User: How does this 88-residue minibinder sit on its target, a DUF4822 domain-containing protein from Pseudomonas?

Target: MTDIIKNIKLGINSENKPQDLAHKIAADERFDVKFSKPFPPIEKFEATHTWYASFTGDSRSIIGRHQTLQNFYQLTLITPRELKSGTYKLEDYGPGKHSVVFMVDGVSIKGGSVTYDVDDSRKSVKATLKFDIVYESTPYTVAADIFLLATGEL

Starting design: MTWEEYFIRELFRLPSLEAKLAMAAVFQAVRFALAASPEAAREVLRQLRDSLPAEEGDPLAEVRRRLEVFVEIAERHGFGEVPEEYVR

The two are predicted to dock like this:
């Protein structure tokens, strides 16, 4: 039971406590997030922790977390386990689907797309993401430019 | 308000970073299970609730209390819109 939390590797240990996930962005990695206009909940999204791995066997996750003593925000792309390069429409999570989770209070996700360039021989992924949100009745577009090396099994 | 929006709201209402991180892990586990079936997601939610401490004073007890409410919502109403009585 406790292993399901460990398998997602999102910050709690086998004793159900947060752990310091020490994966720092490497010099050749990036997880850049921009907003179409000033977005009140987040002045600047600066990924402090990143992951690129398969946690459940059914999917891959590409994760950037902004984590400070005061703030926690996370952007997650979820893909089929057999990820191929291409452009995909973002949909609700499901088998064979590409989806996004944006952990910010009060945000409704309205749709978008992602383009992947996948190199499994080098265990890397490049992603260009663009999706629309509504926050306090105001629309915003979120864009991300991502390049990560695998942090676990793909 | 969708169940995902409600879950994220409750995450941000937790009093500590420790609790928020645990809640984020729960959210992702439940969402992954939901892709298989609503029944799988309910089972994961129940198991995660039961794995958390109940003792007052433990930072993760606040997460357990929220999961008790989420289990009730998921069992009575599913994984769609959250009934208004819970949204306050």
């Amino acid at each position: 039971m406790t292993d399901i939390i460990k398998n997602i590797k999102l910050g709690i240990n086998s004793e159900n406590k947060p752990q310091d996930l020490a994966h720092k962005i490497a010099a050749d990695e990036r997880f850049d997030v921009k907003f179409s206009k000033p977005f009140p909940p987040i002045e600047k999204f600066e990924a402090t922790h990143t992951w690129y791995a398969s946690f459940t066997g059914d999917s891959r996750s590409i994760i950037g977390r902004h984590q400070t003593l005061q703030n926690f925000y996370q952007l997650t792309l979820i893909t089929p386990r057999e990820l191929k390069s291409g452009t995909y429409k973002l949909e609700d999570y499901g088998p064979g689907k590409h989806s996004v989770v944006f952990m910010v209070d009060g945000v409704s996700i309205k749709g978008g797309s992602v383009t992947y360039d996948v190199d499994d021989s080098r265990k890397s992924v490049k992603a260009t993401l663009k999706f629309d949100i509504v926050y306090e009745s105001t629309p915003y577009t979120v864009a991300a430019d991502i390049f990560l090396l695998a942090t676990g099994e793909l | 308000m969708t169940w995902e929006e409600y879950f994220i709201r409750e995450l941000f209402r937790l009093p500590s970073l420790e609790a928020k991180l645990a809640m984020a892990a729960v959210f992702q586990a439940v969402r992954f299970a939901l892709a298989a079936s609503p029944e799988a997601a309910r089972e994961v939610l129940r198991q995660l609730r039961d794995s958390l401490p109940a003792e007052e004073g433990d930072p993760l007890a606040e997460v357990r209390r929220r999961l008790e409410v989420f289990v009730e919502i998921a069992e009575r109403h599913g994984f769609g819109e959250v009934p208004e009585e819970y949204v306050r």

Reply: Binder helices 1 and 2 lie against the target's strands and loops around F72, M103 and Y93, while helices 3 and 4 meet its N-terminal region. All structures and binding effects here are computed, not measured.

User: What do the binder substitutions R9E and F32H do?

Reply: R9 grazes target D105, and F32 rests on target T56. The calculation strongly disfavors the pair and yields no reliable pose. Charge repulsion near D105 or poorer packing by histidine could be responsible.

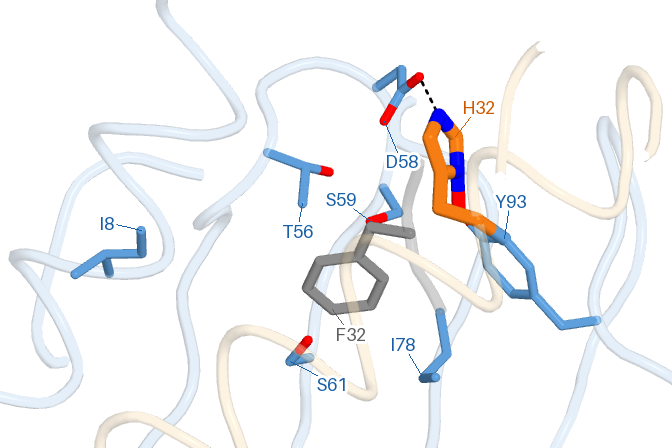
F32H near target T56, S61 and I78, with the old side chain gray, the new one orange and target residues blue. Here and below, any dashes link polar atoms that lie close in one sampled model; only those that persist from model to model count as bonds in the text.

User: And F12N?

Reply: F12 lies against target Y73, M103, V104 and D105. Asparagine is expected to reduce affinity sharply. No dependable pose emerges, perhaps because a small amide cannot cover that patch.

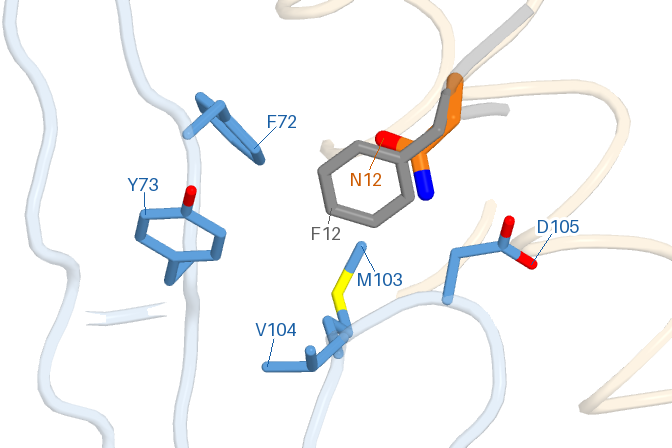
F12N beside target Y73, M103, V104 and D105.

User: What about F12V?

Reply: Replacing the same ring with valine is heavily disfavored, leaving the binder's placement uncertain. Being nonpolar seems insufficient here.

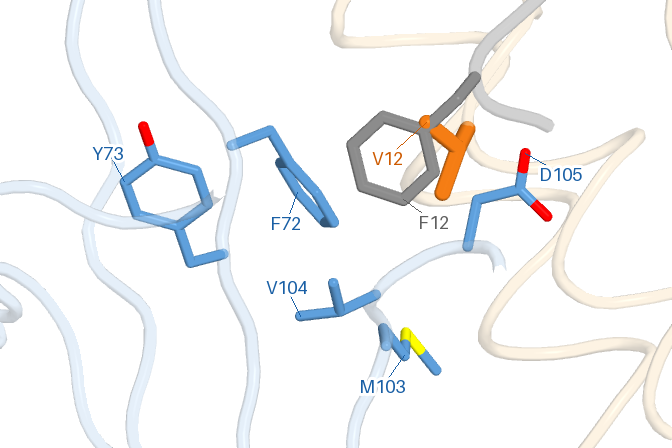
F12V beside target Y73, M103, V104 and D105.

User: How about E5L with F27W?

Reply: E5 hydrogen-bonds to target S108, and F27 covers target V101 and M103. A large drop in affinity is expected, with no trustworthy pose. Leucine cannot keep that bond and tryptophan may crowd the strand, but their effects are not separated.

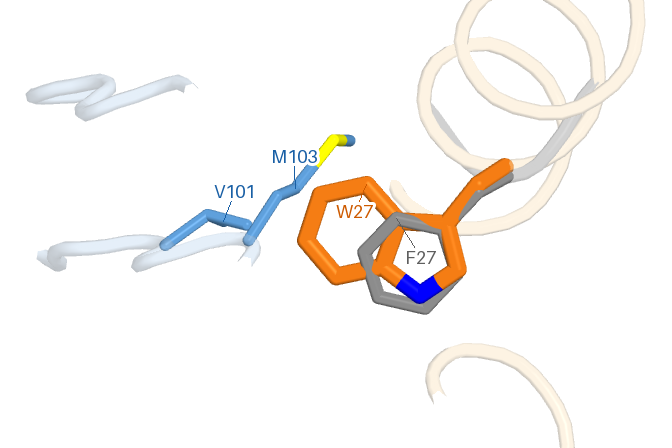
F27W overlaid on the earlier pose, with target V101 and M103.

User: What happens with F12L?

Reply: This again replaces the ring beside target M103 and D105, and is strongly disfavored. The complex is unresolved, suggesting that leucine's bulk cannot stand in for a flat aromatic face.

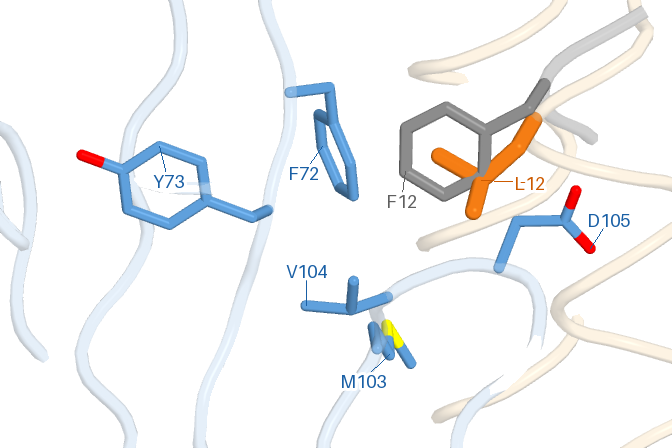
F12L near target F72, M103 and D105.

User: And I8P, Q47R and L60M together?

Reply: I8 touches target M103, Q47 target M1, and L60 target N16 and K17. The set is expected to reduce affinity greatly and gives no clear pose. Proline may disrupt helix 1, though the other substitutions could contribute.

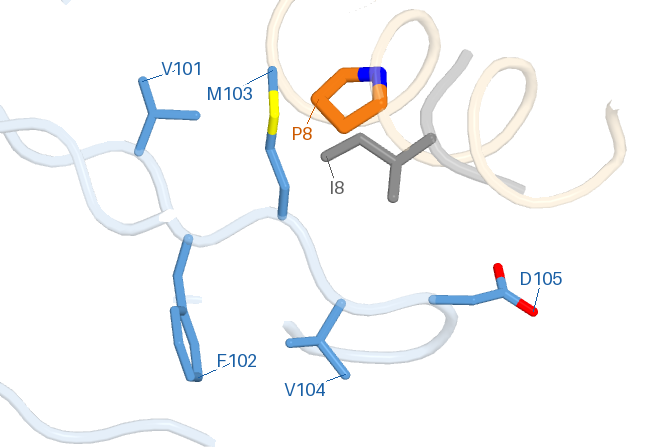
I8P near target F102, M103 and V104.

User: What does K20R do?

Reply: K20, on helix 2, has no consistent target partner. Arginine is favored by the calculation, so this becomes the working design. R20 hydrogen-bonds to target N71 and lies against F72, although binder F12 loses target Y73. The longer reach and flat guanidinium group probably allow bonding and packing at once.

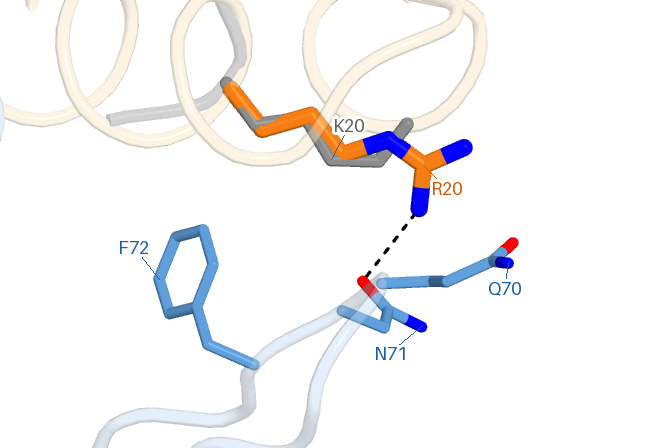
K20R beside target Q70, N71 and F72.

User: What if L17T is added?

Reply: L17 nestles against target Q67, Q70, N71 and F72. Expected affinity falls steeply, and no reliable pose remains. Threonine may be too short for this loop, and it suits helices less well.

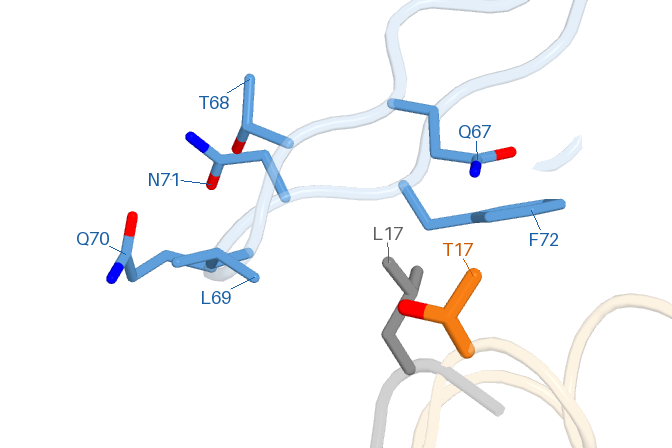
L17T beside target residues Q67 through F72.

User: And F12E?

Reply: F12 now meets target N71, M103, V104 and D105. The calculation heavily disfavors glutamate and cannot place the binder with confidence. Trading the ring for a negative charge near D105 is a plausible cause.

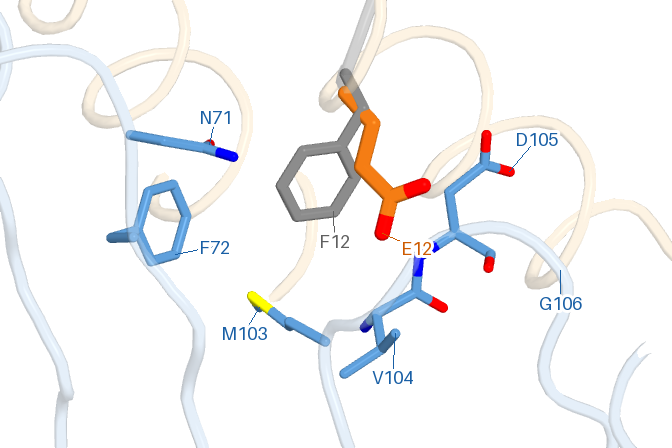
F12E overlaid on the earlier pose, with target N71, M103 and D105.

User: How do I8R and R31V fare?

Reply: I8 only brushes target F102, V104 and D105, while R31 rests on target Y93 and V101. The pair is expected to enhance affinity greatly, and both enter the working design. R8 packs against target M103 and hydrogen-bonds to the backbone of V104 and V107. V31 meets target I78 and Y93.

Binder W3 and E4 also reach Y93, E4 with a hydrogen bond, while binder A24 and A35 lose target M103 and Y93 respectively. Compact valine may let the helices settle around Y93, but this comparison cannot divide the credit.

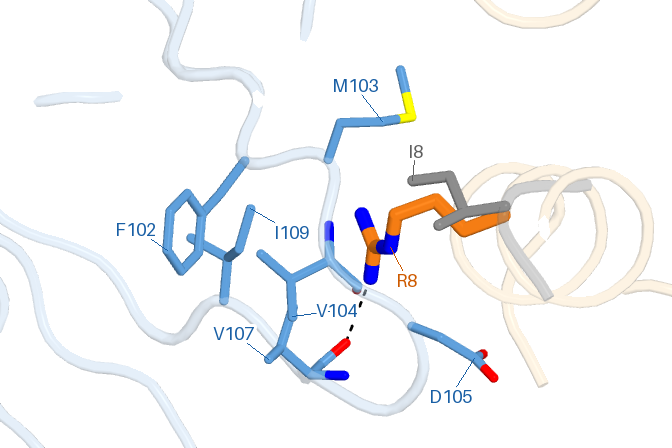
I8R near target M103, V104 and V107.

User: What about F12I with L34F?

Reply: F12 contacts target F72, M103, V104 and D105, and L34 touches target Y93. This design is disfavored. F34 still meets Y93, but I12 keeps only D105. Binder R20 exchanges target N71 and F72 for a backbone bond to Q70, and binder L11 loses target M103. Removing the ring plausibly loosens this cluster, though L34F may contribute.

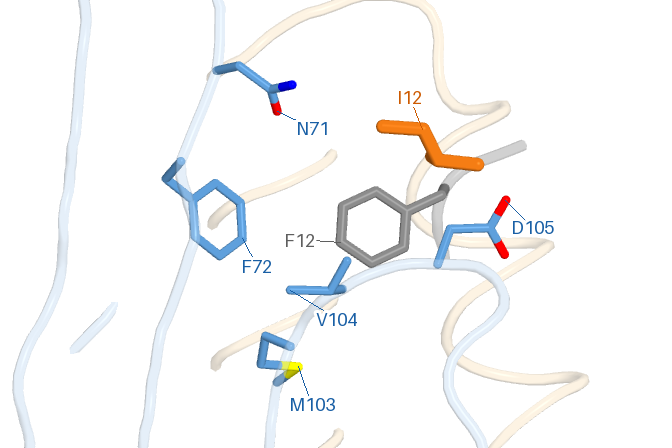
F12I beside target N71, F72, M103 and D105.

User: And V31R alone?

Reply: V31 sits against target I78 and Y93. Restoring arginine is strongly disfavored, with no convincing pose. Valine therefore matters, at least alongside binder R8, probably because this hydrophobic spot suits a small, uncharged side chain.

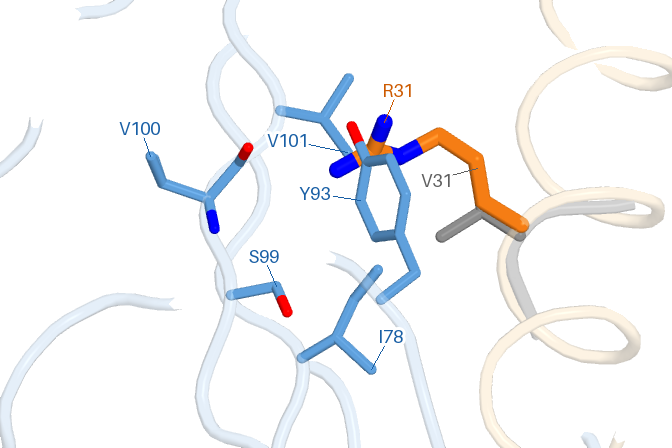
V31R overlaid on the earlier pose, with target I78, Y93 and V101.

User: What do A25R and L34Y do?

Reply: A25 lightly touches target I8 and L10, and L34 leans on target Y93. The substitutions are expected to reduce affinity substantially. R25 reaches target L10 and G11, and Y34 meets target Y93 and G94, but binder W3, Q47 and L48 lose target Y93, M1 and I5 respectively. The added bulk may displace other parts of the interface.

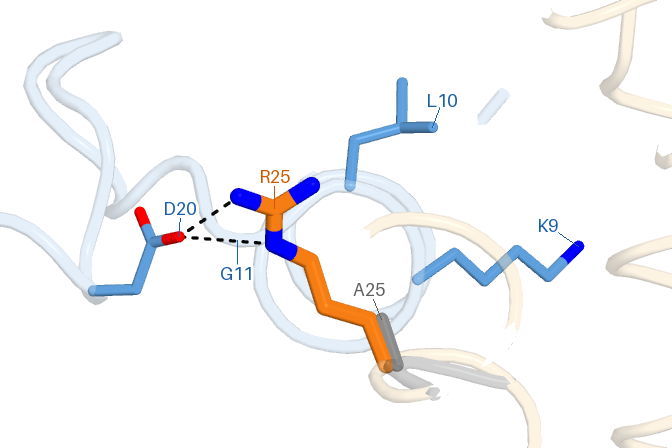
A25R near target L10 and G11.

User: How about Q28W with V44I?

Reply: Q28 skims target I8, L10, Q74 and T76, and V44 grazes target M1 and I4. The calculation disfavors this by a wide margin, leaving the pose undetermined. Tryptophan may not fit between the target's helix and strands, though its effect is not isolated.

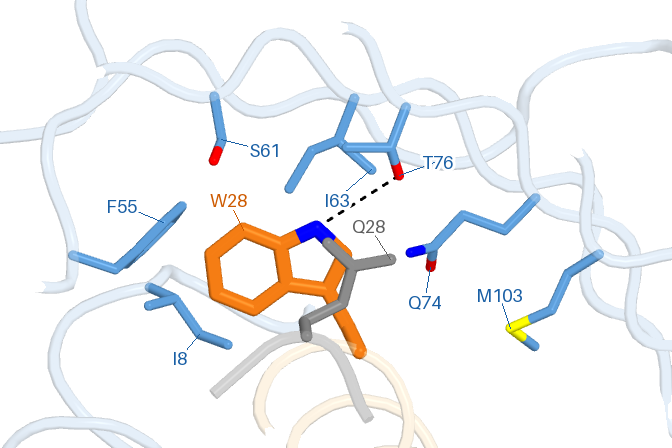
Q28W among target I8, Q74 and T76.

User: And L48T with S51E?

Reply: L48 rests on target I5, and S51 just reaches target T2. Lower affinity is expected. T48 keeps I5 and E51 brushes it, while binder W3 loses target Y93. The local contacts do not clearly explain the result.

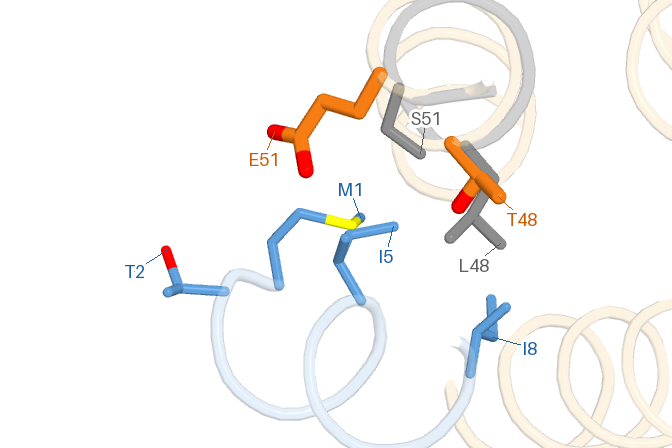
L48T and S51E near target T2 and I5.

User: What happens with R8I, L11I and P53Q?

Reply: R8 touches target M103 and bonds to the backbone of V104 and V107. L11 meets target F72 and M103, and P53, in a loop, has no stable partner. The calculation favors this combination, which becomes the working design.

Binder I8 keeps M103, I11 keeps F72, and Q53 remains unengaged. Binder R9, E18 and L21 gain target D105, K17 and P18 respectively. The arginine's backbone bonds appear dispensable here, perhaps offset by broader packing, but no single substitution can be credited.

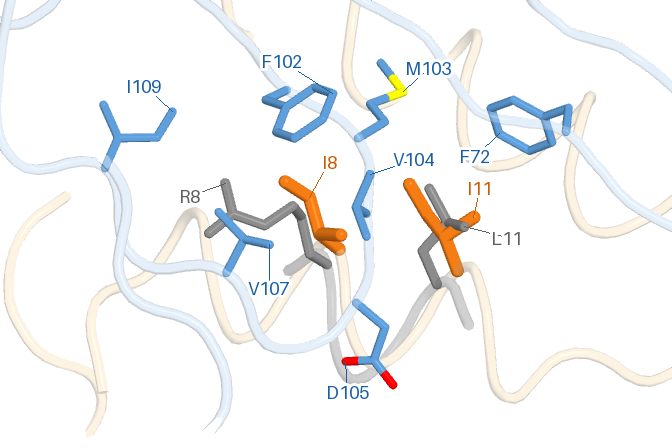
R8I and L11I near target F72, M103 and V107.

User: What about F12W with Q47M?

Reply: F12 lies against target N71, F72, M103 and D105, and Q47 grazes target M1. The pair is expected to reduce affinity. W12 keeps those partners and adds a hydrogen bond to N71, while M47 makes no lasting contact. Binder L17 and V31 gain target F72 and V101, but binder W3, R9 and E18 lose target Y93, D105 and K17. The larger ring may shift the binder, though Q47M could also matter.

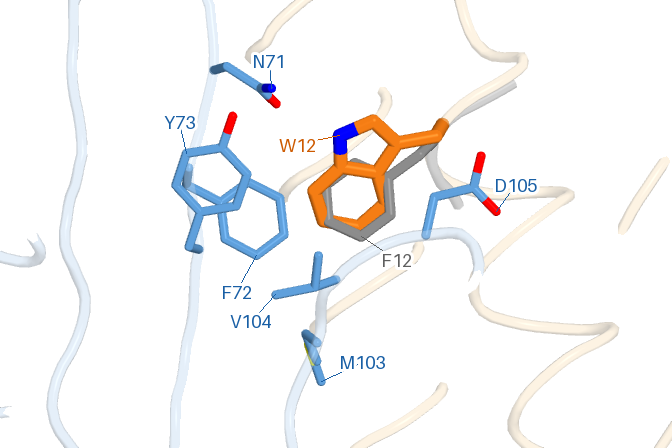
F12W beside target N71, F72, M103 and D105.

User: And F12E, L17T and F32E together?

Reply: F12 occupies the same patch, L17 meets target P18, Q67 and L69 through N71, and F32 covers target F55, T56, S61 and I78. The design is strongly disfavored and has no credible pose, probably because polar side chains replace so much hydrophobic packing.

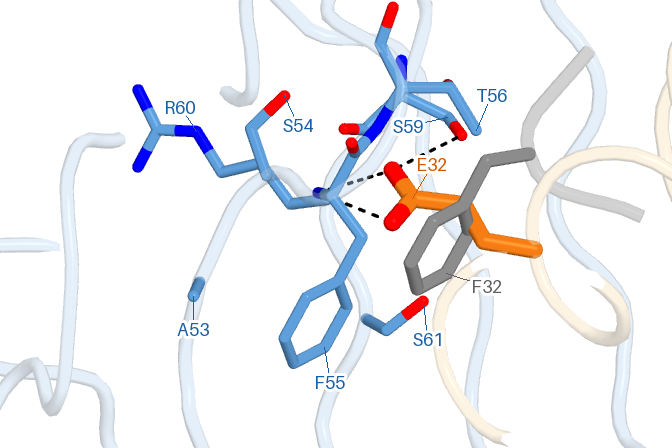
F32E near target F55, T56 and S61.

User: Which design is best overall?

Reply: The working design carrying L11I, K20R, R31V and P53Q is strongly favored over the start, and its interface is confidently predicted.

Its sequence is: MTWEEYFIREIFRLPSLEARLAMAAVFQAVVFALAASPEAAREVLRQLRDSLQAEEGDPLAEVRRRLEVFVEIAERHGFGEVPEEYVR

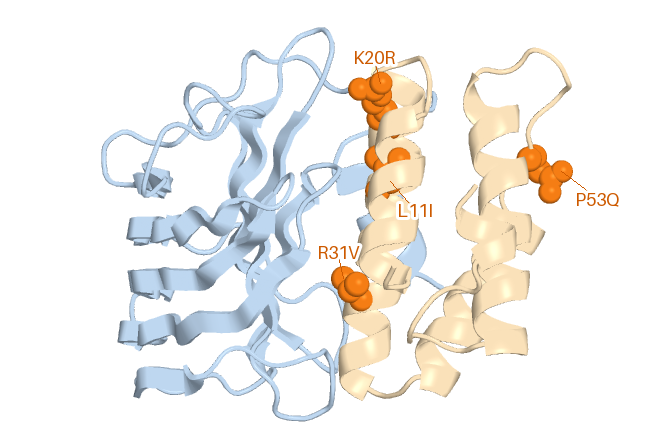
The final complex, with the target pale blue, the binder pale orange and side chains that differ from the start as orange spheres.

User: What does this target want from a binder?

Reply: The predictions favor nonpolar cover around target F72 and M103 and the adjoining loops. On the binder, that means phenylalanine at 12 and leucine at 17, supported by I8, I11, L21, A24 and F27. Around target I78 and Y93, they favor a compact valine at binder position 31, with F32, L34 and W3 packing nearby.

Arginine is preferred over lysine at binder position 20, where it bonds to target N71. Binder E4, E5 and Q28 add modelled hydrogen bonds to target Y93, S108 and Q74, though none is tested alone.

The predictions argue against nonaromatic residues at 12, threonine at 17 and arginine at 31. Less certainly, because these come in combinations, they also discourage proline in helix 1, polar residues at 32, and extra bulk at 12, 25, 27, 28 or 34.